# Fitting a helical minibinder to VP5

How does a helix grip a surface made of strands and loops? The site on VP5 considered here mixes prolines, methionines and aromatic rings with charged side chains and exposed backbone. A binder has to cover the greasy parts closely while leaving each polar group with either water or a hydrogen-bonding partner.

The target sequence, which may be a single domain of VP5: MKIYTIYDRKGEIMAPPFPAVNNALAIRQFQFLCTRPGSVEQPNTLHDCPEDFALYYIGEFDDKTMKYTENYPATLLSSALDYVSVKE

The starting minibinder, 71 residues long: SNSSAYYYLDLALPLLKNEELKKKVKEVFISSKDLPEIYQKAKKVFKKFGNEFEWQIFMSYFIMLIRKAKQ

In silico complex, binder last:
Amino acid sequence: MKIYTIYDRKGEIMAPPFPAVNNALAIRQFQFLCTRPGSVEQPNTLHDCPEDFALYYIGEFDDKTMKYTENYPATLLSSALDYVSVKE
Amino acid sequence: SNSSAYYYLDLALPLLKNEELKKKVKEVFISSKDLPEIYQKAKKVFKKFGNEFEWQIFMSYFIMLIRKAKQ
Repeated sequence: MKIYTIYDRKGEIMAPPFPAVNNALAIRQFQFLCTRPGSVEQPNTLHDCPEDFALYYIGEFDDKTMKYTENYPATLLSSALDYVSVKE
Repeated sequence: SNSSAYYYLDLALPLLKNEELKKKVKEVFISSKDLPEIYQKAKKVFKKFGNEFEWQIFMSYFIMLIRKAKQ
């Protein structure tokens, strides 16, 4: 399985990594996360501050051998700005 | 026991709202000797007592643990 993260440029931290079958499905999941408006109870910073977030491919995990292979340097796939307009 | 495993478990457990699932996941960590055994037992636990969303949460923290174990 391929492993991805969302990098917060302003916070300088990686989100907990998540698996996907391929880049296209990871991008689709990222797009869904970015395009959902937040609320007061559950803010969505990917939507509200899209300039700060980007999707990266960071490695692969084989769950039959328990082997993790790092993809270094991480591959930039997409920015939240690809799906969410900054305010006027 | 592996202190790194318990650290990542402690980050994941609050995100699981099903109390029976949380108890079962803790039991997997306590009863398992290595990471392959944790993975196989956890997969069965989430299939029976959880859902795909909760499994994805667990997998996020399990991958963090596997990456640390490679260092």

All structures and binding effects here are model predictions, and experiments might show something different.

The starting binder met the target with two helices. On helix 3, P36 and Y39 rested against target M66, and Y39 hydrogen-bonded to target D63. On helix 4, M59, F62, I63, M64 and I66 provided nonpolar contacts, while S60 and R67 made polar ones. Each mutant was built on the best design so far, called the template, and compared with it.

## 1. P36K and R67M

With P36K and R67M, the binder was predicted to hold the target about as tightly as before. Lysine at binder position 36 lay against target M66, as proline had. Binder R67 had formed a hydrogen bond to target Y68 and a salt bridge to target E70, whereas methionine simply leaned on that tyrosine, which binder I66 no longer reached. The arginine's polar bonds therefore seemed dispensable, but the starting design remained the template.

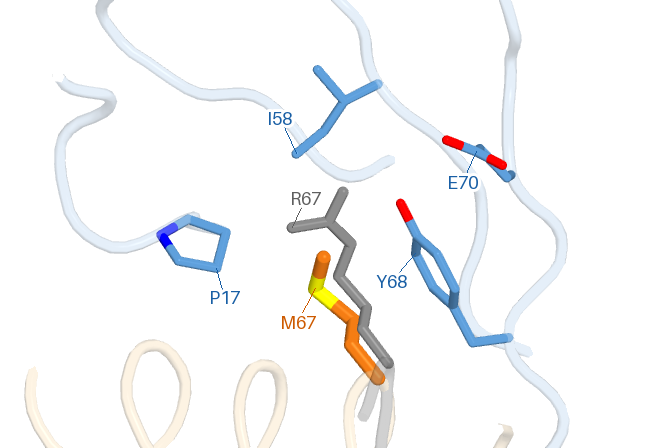
R67M beside target P17, I58, Y68 and E70, with the old side chain in gray, the new one in orange and target residues in blue. Dashes in these pictures mark polar contacts in a single prediction; some don't hold up in repeat predictions, and the text doesn't count them.

## 2. Q40F and S60R

The predicted effect of Q40F and S60R on binding, judged against the template, was a reduction. Binder position 40 only grazed the target with either side chain. Binder S60 had hydrogen-bonded to the backbone of target P17, and arginine traded that bond for contact along target P16, P17 and F18. A small hydroxyl may suit this spot better than a long, charged chain.

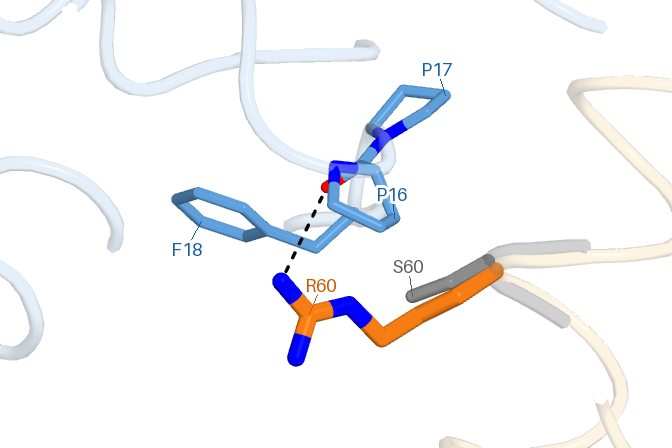
S60R with target P16, P17 and F18.

## 3. Y61F and R67W

Introducing Y61F and R67W sharply decreased the binder's predicted affinity. Binder Y61 had only brushed target P16, while R67 had engaged target Y68 and E70. The mutant could not be placed reliably, so its contacts are unknown. Since methionine had been tolerated at 67, tryptophan's rigid bulk is a likelier problem than the lost charge, though Y61F may also have contributed.

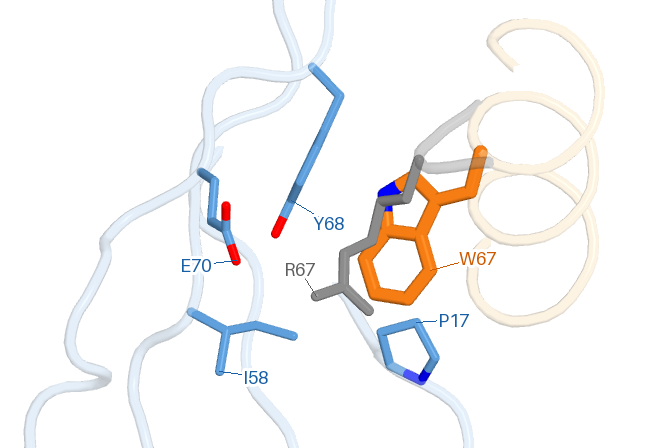
R67W with target P17, I58, Y68 and E70.

## 4. K43H, S60M and K70F

With K43H, S60M and K70F, the modelled binder appeared to bind far less tightly, and no trustworthy complex emerged. Binder K43 and K70 had been at the fringe, near target D63 and Y68 respectively. S60M removed the hydroxyl that bonded to the backbone of target P17, making it a plausible but unproven cause.

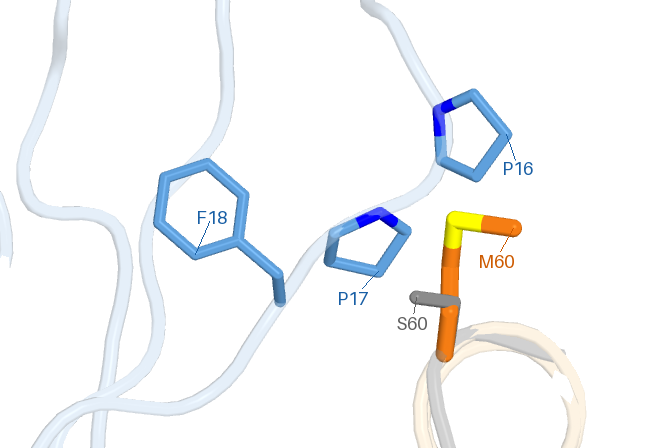
S60M laid onto the template's pose, near target P16, P17 and F18.

## 5. L35H, M59E and I63V

The computed effect of L35H, M59E and I63V was a large reduction in binding, with no dependable placement on the target. Binder L35 had hardly met target M66, but M59 had covered target M1 and F61, and I63 had nestled among target I3, P17 and F61. Burying glutamate against such nonpolar groups is costly, and the shorter valine may have left a gap beside it.

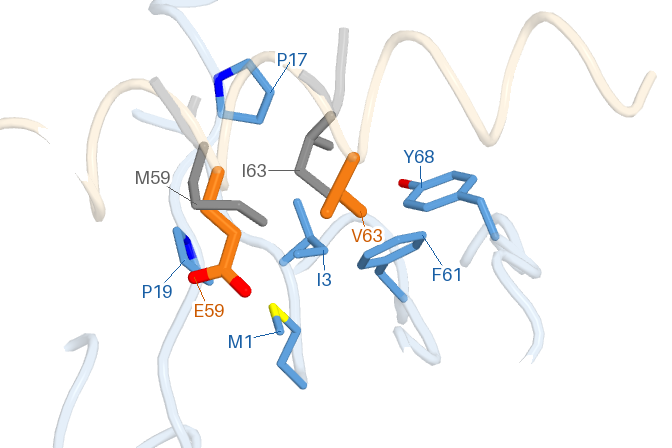
I63V and M59E superimposed on the template's pose, with target M1, I3, P17 and F61.

## 6. M64E, I66Q and R67N

Introducing M64E, I66Q and R67N greatly lowered the expected affinity and left the binding geometry uncertain. In the template, M64 had lain over target P16 and P17, I66 against target F61 and Y68, and R67 along that same tyrosine. Proline and aromatic rings offer little to repay a carboxylate or amide for shedding water, which probably counted against this polar trio.

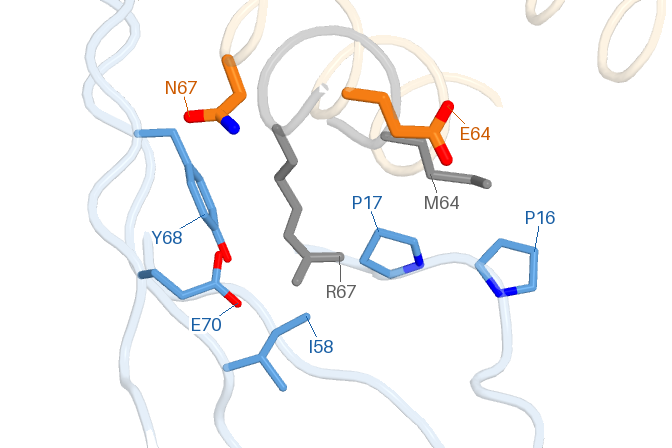
R67N and M64E laid onto the template's pose, with target P16, P17, Y68 and E70.

## 7. S60A and I63S

With S60A and I63S, the binder was predicted to bind much more weakly and had no well-defined position. Alanine cannot make the side-chain hydrogen bond that binder S60 had made to target P17. Serine at binder position 63 put a small polar group where isoleucine had met target I3, P17 and F61. Either loss could have mattered.

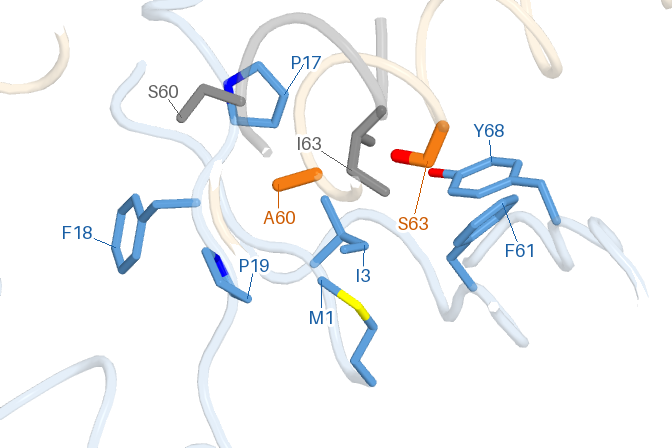
I63S and S60A with target I3, P17, F18 and F61.

## 8. S60D and I66T

The modelled effect of S60D and I66T was a steep drop in binding, with no reliable structure to inspect. Aspartate normally cannot donate a hydrogen bond, so it would be a poor stand-in for binder S60 opposite the carbonyl of target P17. Threonine also offered less nonpolar surface than binder I66 had presented to target F61 and Y68.

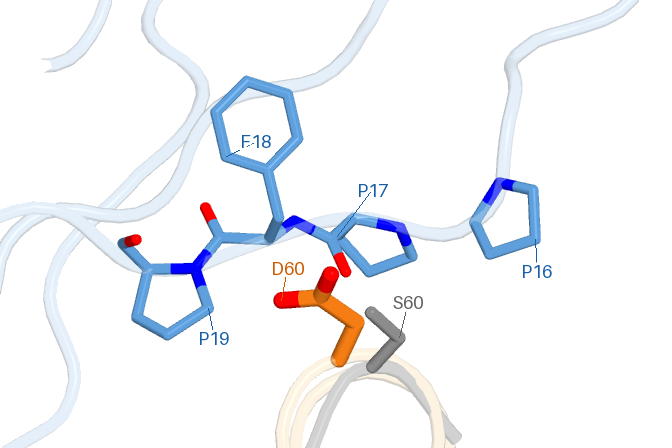
S60D superimposed on the template's pose, beside target P16 through P19.

## 9. M64Y and K70R

Introducing M64Y and K70R decreased the predicted affinity. Binder R70 gained contact with target Y68, including a hydrogen bond to its backbone. However, binder Y64 merely skimmed target P17, where methionine had covered both P16 and P17. Losing the flexible side chain's fit over the prolines apparently outweighed the new bond.

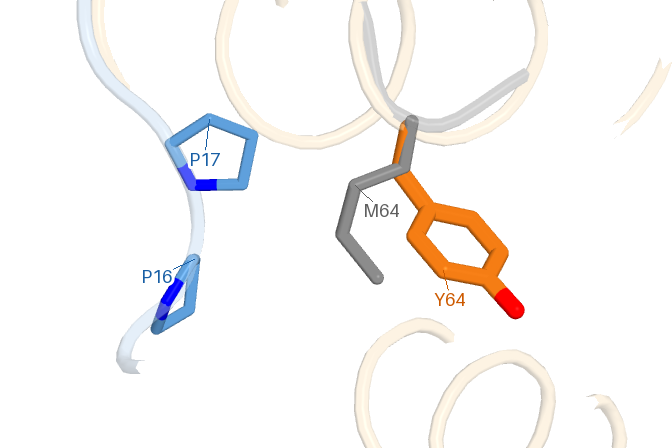
M64Y with target P16 and P17.

## 10. P36L, Y39H and R67G

With P36L, Y39H and R67G, computed binding was far weaker, and the complex could not be modelled with confidence. Binder P36 and Y39 had both touched target M66, and the shorter histidine may have failed to reproduce tyrosine's bond to target D63. Glycine at binder position 67 left no side chain for target Y68, and it also tends to destabilize helices.

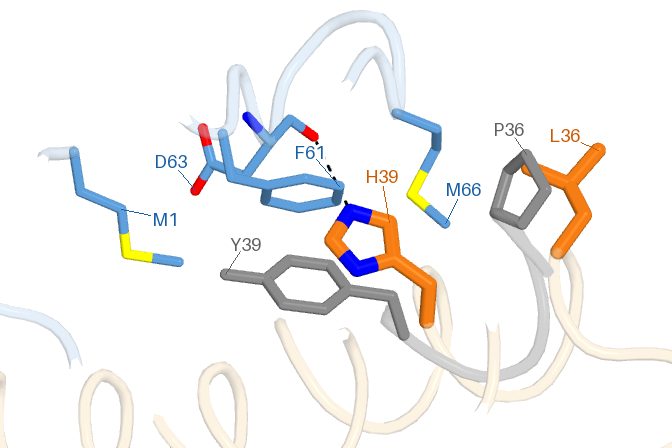
Y39H and P36L with target M1, F61, D63 and M66.

## 11. P36F and I66V

The predicted effect of P36F and I66V on binding was an improvement. Binder F36 took over proline's contact with target M66, while V66 kept target F61 but let go of Y68. Elsewhere, binder L35 settled against target M66, and binder S60 against target P16. An aromatic ring is a good partner for methionine, and the smaller valine may have let the helices seat differently, though their contributions cannot be separated. This mutant became the template.

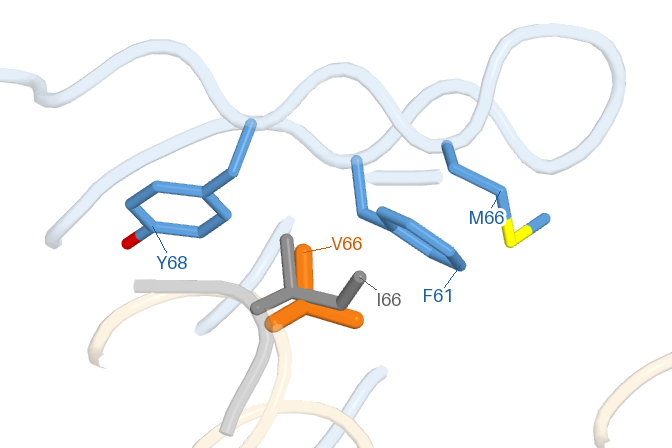
I66V with target F61, M66 and Y68.

## 12. Y39W, Q56A and S60N

Introducing Y39W, Q56A and S60N into the new template greatly decreased its modelled affinity. Binder W39 kept the bond to target D63 and additionally reached target M1 and F61, while A56 gave up a faint contact with target P19. Binder N60 touched target P17 and F18 but lacked serine's backbone hydrogen bond. Binder R67 gained target I58, and binder F62 lost target F61. The missing bond, or crowding by tryptophan, could explain why the added contacts did not pay off.

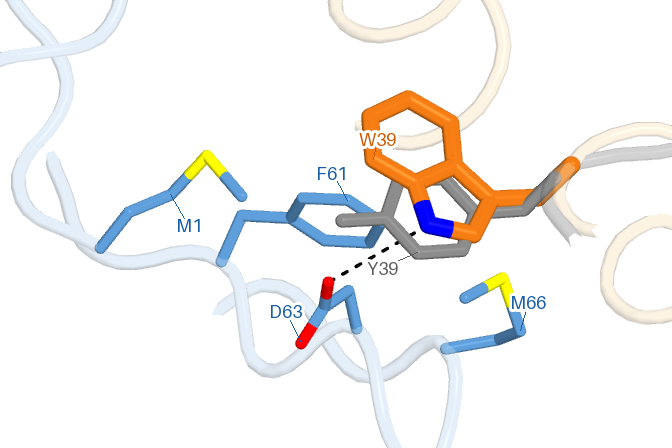
Y39W with target M1, F61, D63 and M66.

## 13. L35R and I63L

With L35R and I63L, the binder was expected to bind far less tightly. Binder I63 had contacted target I3, P17 and P19; leucine kept the first two and exchanged P19 for F18 and F61. Binder K70 also gained a bond to the backbone of target Y68. The likelier liability was binder R35, which largely lost leucine's contact with target M66 and brought a charge to a nonpolar patch.

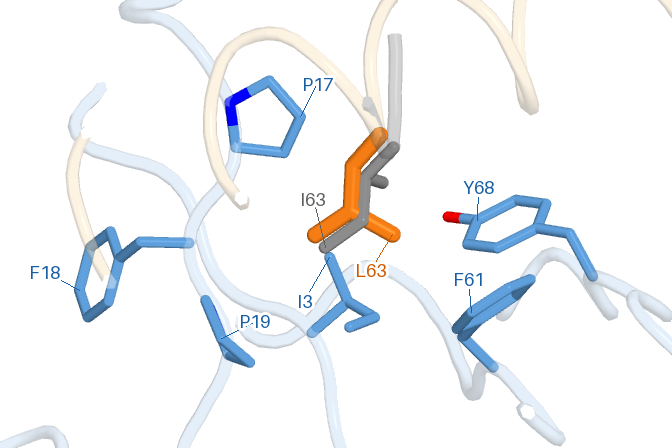
I63L with target I3, P17, F18, P19 and F61.

## 14. I63L, R67I and K70Q

The computed effect of I63L, R67I and K70Q was tighter binding. Binder L63 spread across target I3, P17, F18, P19 and F61, although binder F62 slipped off that last ring. Binder I67 stayed against target Y68 without the salt bridge to target E70. Binder Q70 both lay against target Y68 and bonded to its backbone, where lysine had hardly made contact.

All three mutations entered the template. Finding I63L in an improved design also strengthened the suspicion that L35R had hurt the previous mutant.

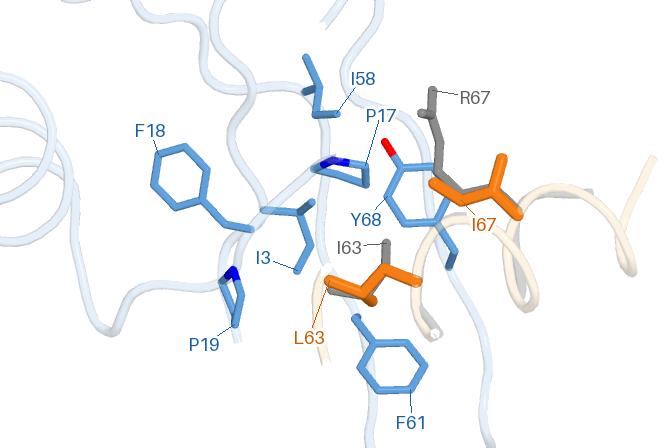
I63L and R67I with target I3, P17, F18, P19, F61 and Y68.

## 15. Q40S and Q56R

Introducing Q40S and Q56R left the predicted affinity essentially unchanged. Binder S40 lost a glancing contact with target D63, and position 56 went from brushing target P19 to brushing target Q29. Both positions seemed too peripheral for these changes to matter, and neither mutation was kept.

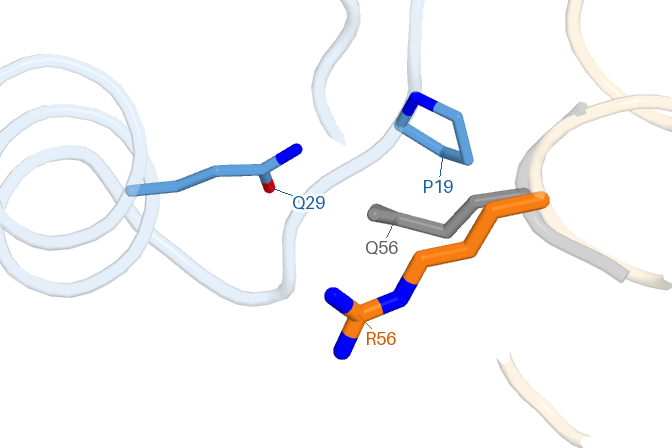
Q56R with target P19 and Q29.

## 16. Y39M, L63F and Q70R

With Y39M, L63F and Q70R, predicted binding fell a long way, and no convincing bound arrangement was found. Methionine removed the hydroxyl that binder Y39 had offered target D63. Phenylalanine may have been too large for the space binder L63 filled between target I3, F61 and P17 through P19. Arginine at binder position 70 had bonded to target Y68 in mutant 9, much as glutamine did, so it was a less obvious suspect.

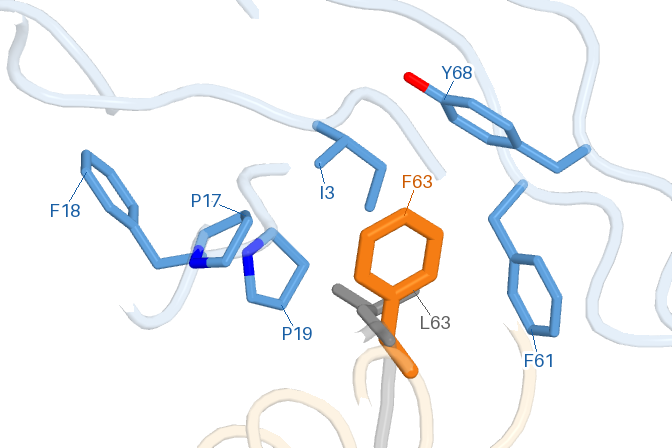
L63F with target I3, P17, F18, P19 and F61.

## 17. A12L, I30N and I67M

The modelled effect of A12L, I30N and I67M was an improvement in binding, and all three were kept. Binder M67 retained isoleucine's contact with target Y68 and also reached target P17, which binder L63 relinquished. Binder F62 regained target F61. Methionine's flexible reach may have helped, although it had brought no net gain over arginine in mutant 1. Binder positions 12 and 30, on helices 1 and 2, had no consistent contact with the target, so contacts cannot explain any part they played.

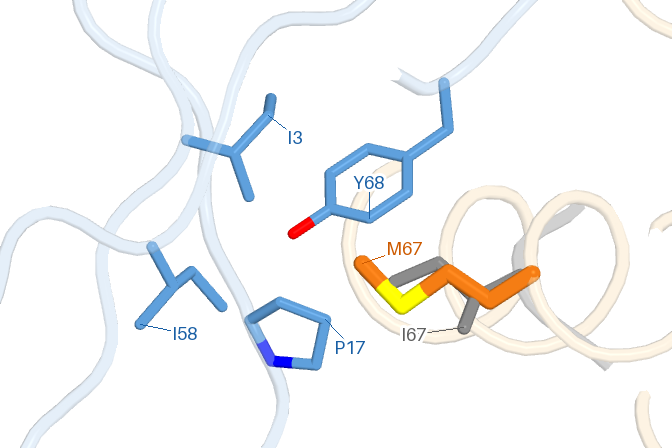
I67M with target I3, P17, I58 and Y68.

## What VP5 asks of a binder

Mutant 17 was the best design overall, with a confidently modelled interface and far better predicted binding than the start. It carried A12L, I30N, P36F, I63L, I66V, R67M and K70Q.

Its sequence: SNSSAYYYLDLLLPLLKNEELKKKVKEVFNSSKDLFEIYQKAKKVFKKFGNEFEWQIFMSYFLMLVMKAQQ

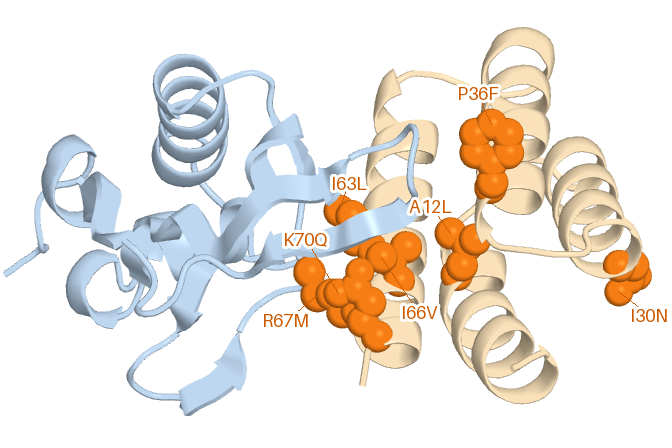
The whole final complex, with the target in pale blue, the binder in pale orange and side chains that differ from the start as orange spheres.

Because mutations always came in groups, preferences at single positions are inferences. The predictions favored a mostly nonpolar face on binder helix 4: leucine at 63 against target I3, F18 and F61, with F62 and V66 also on target F61. Flexible binder methionines completed that face, with M59 on target P19, M64 over target P16 and P17, and M67 between target P17 and Y68. On helix 3, they favored L35 and F36 around target M66.

Three neutral binder side chains supplied the favored hydrogen bonds: Y39 to target D63, S60 to the backbone of target P17, and Q70 to the backbone of target Y68. The salt bridge to target E70 was expendable, whereas every mutant that replaced binder S60 or Y39 was predicted to bind worse. The predictions argue for keeping those two, and for avoiding charge at binder positions 35, 59 and 64, polar side chains at 66, tyrosine at 64, tryptophan or glycine at 67, and anything smaller or bulkier than leucine or isoleucine at 63.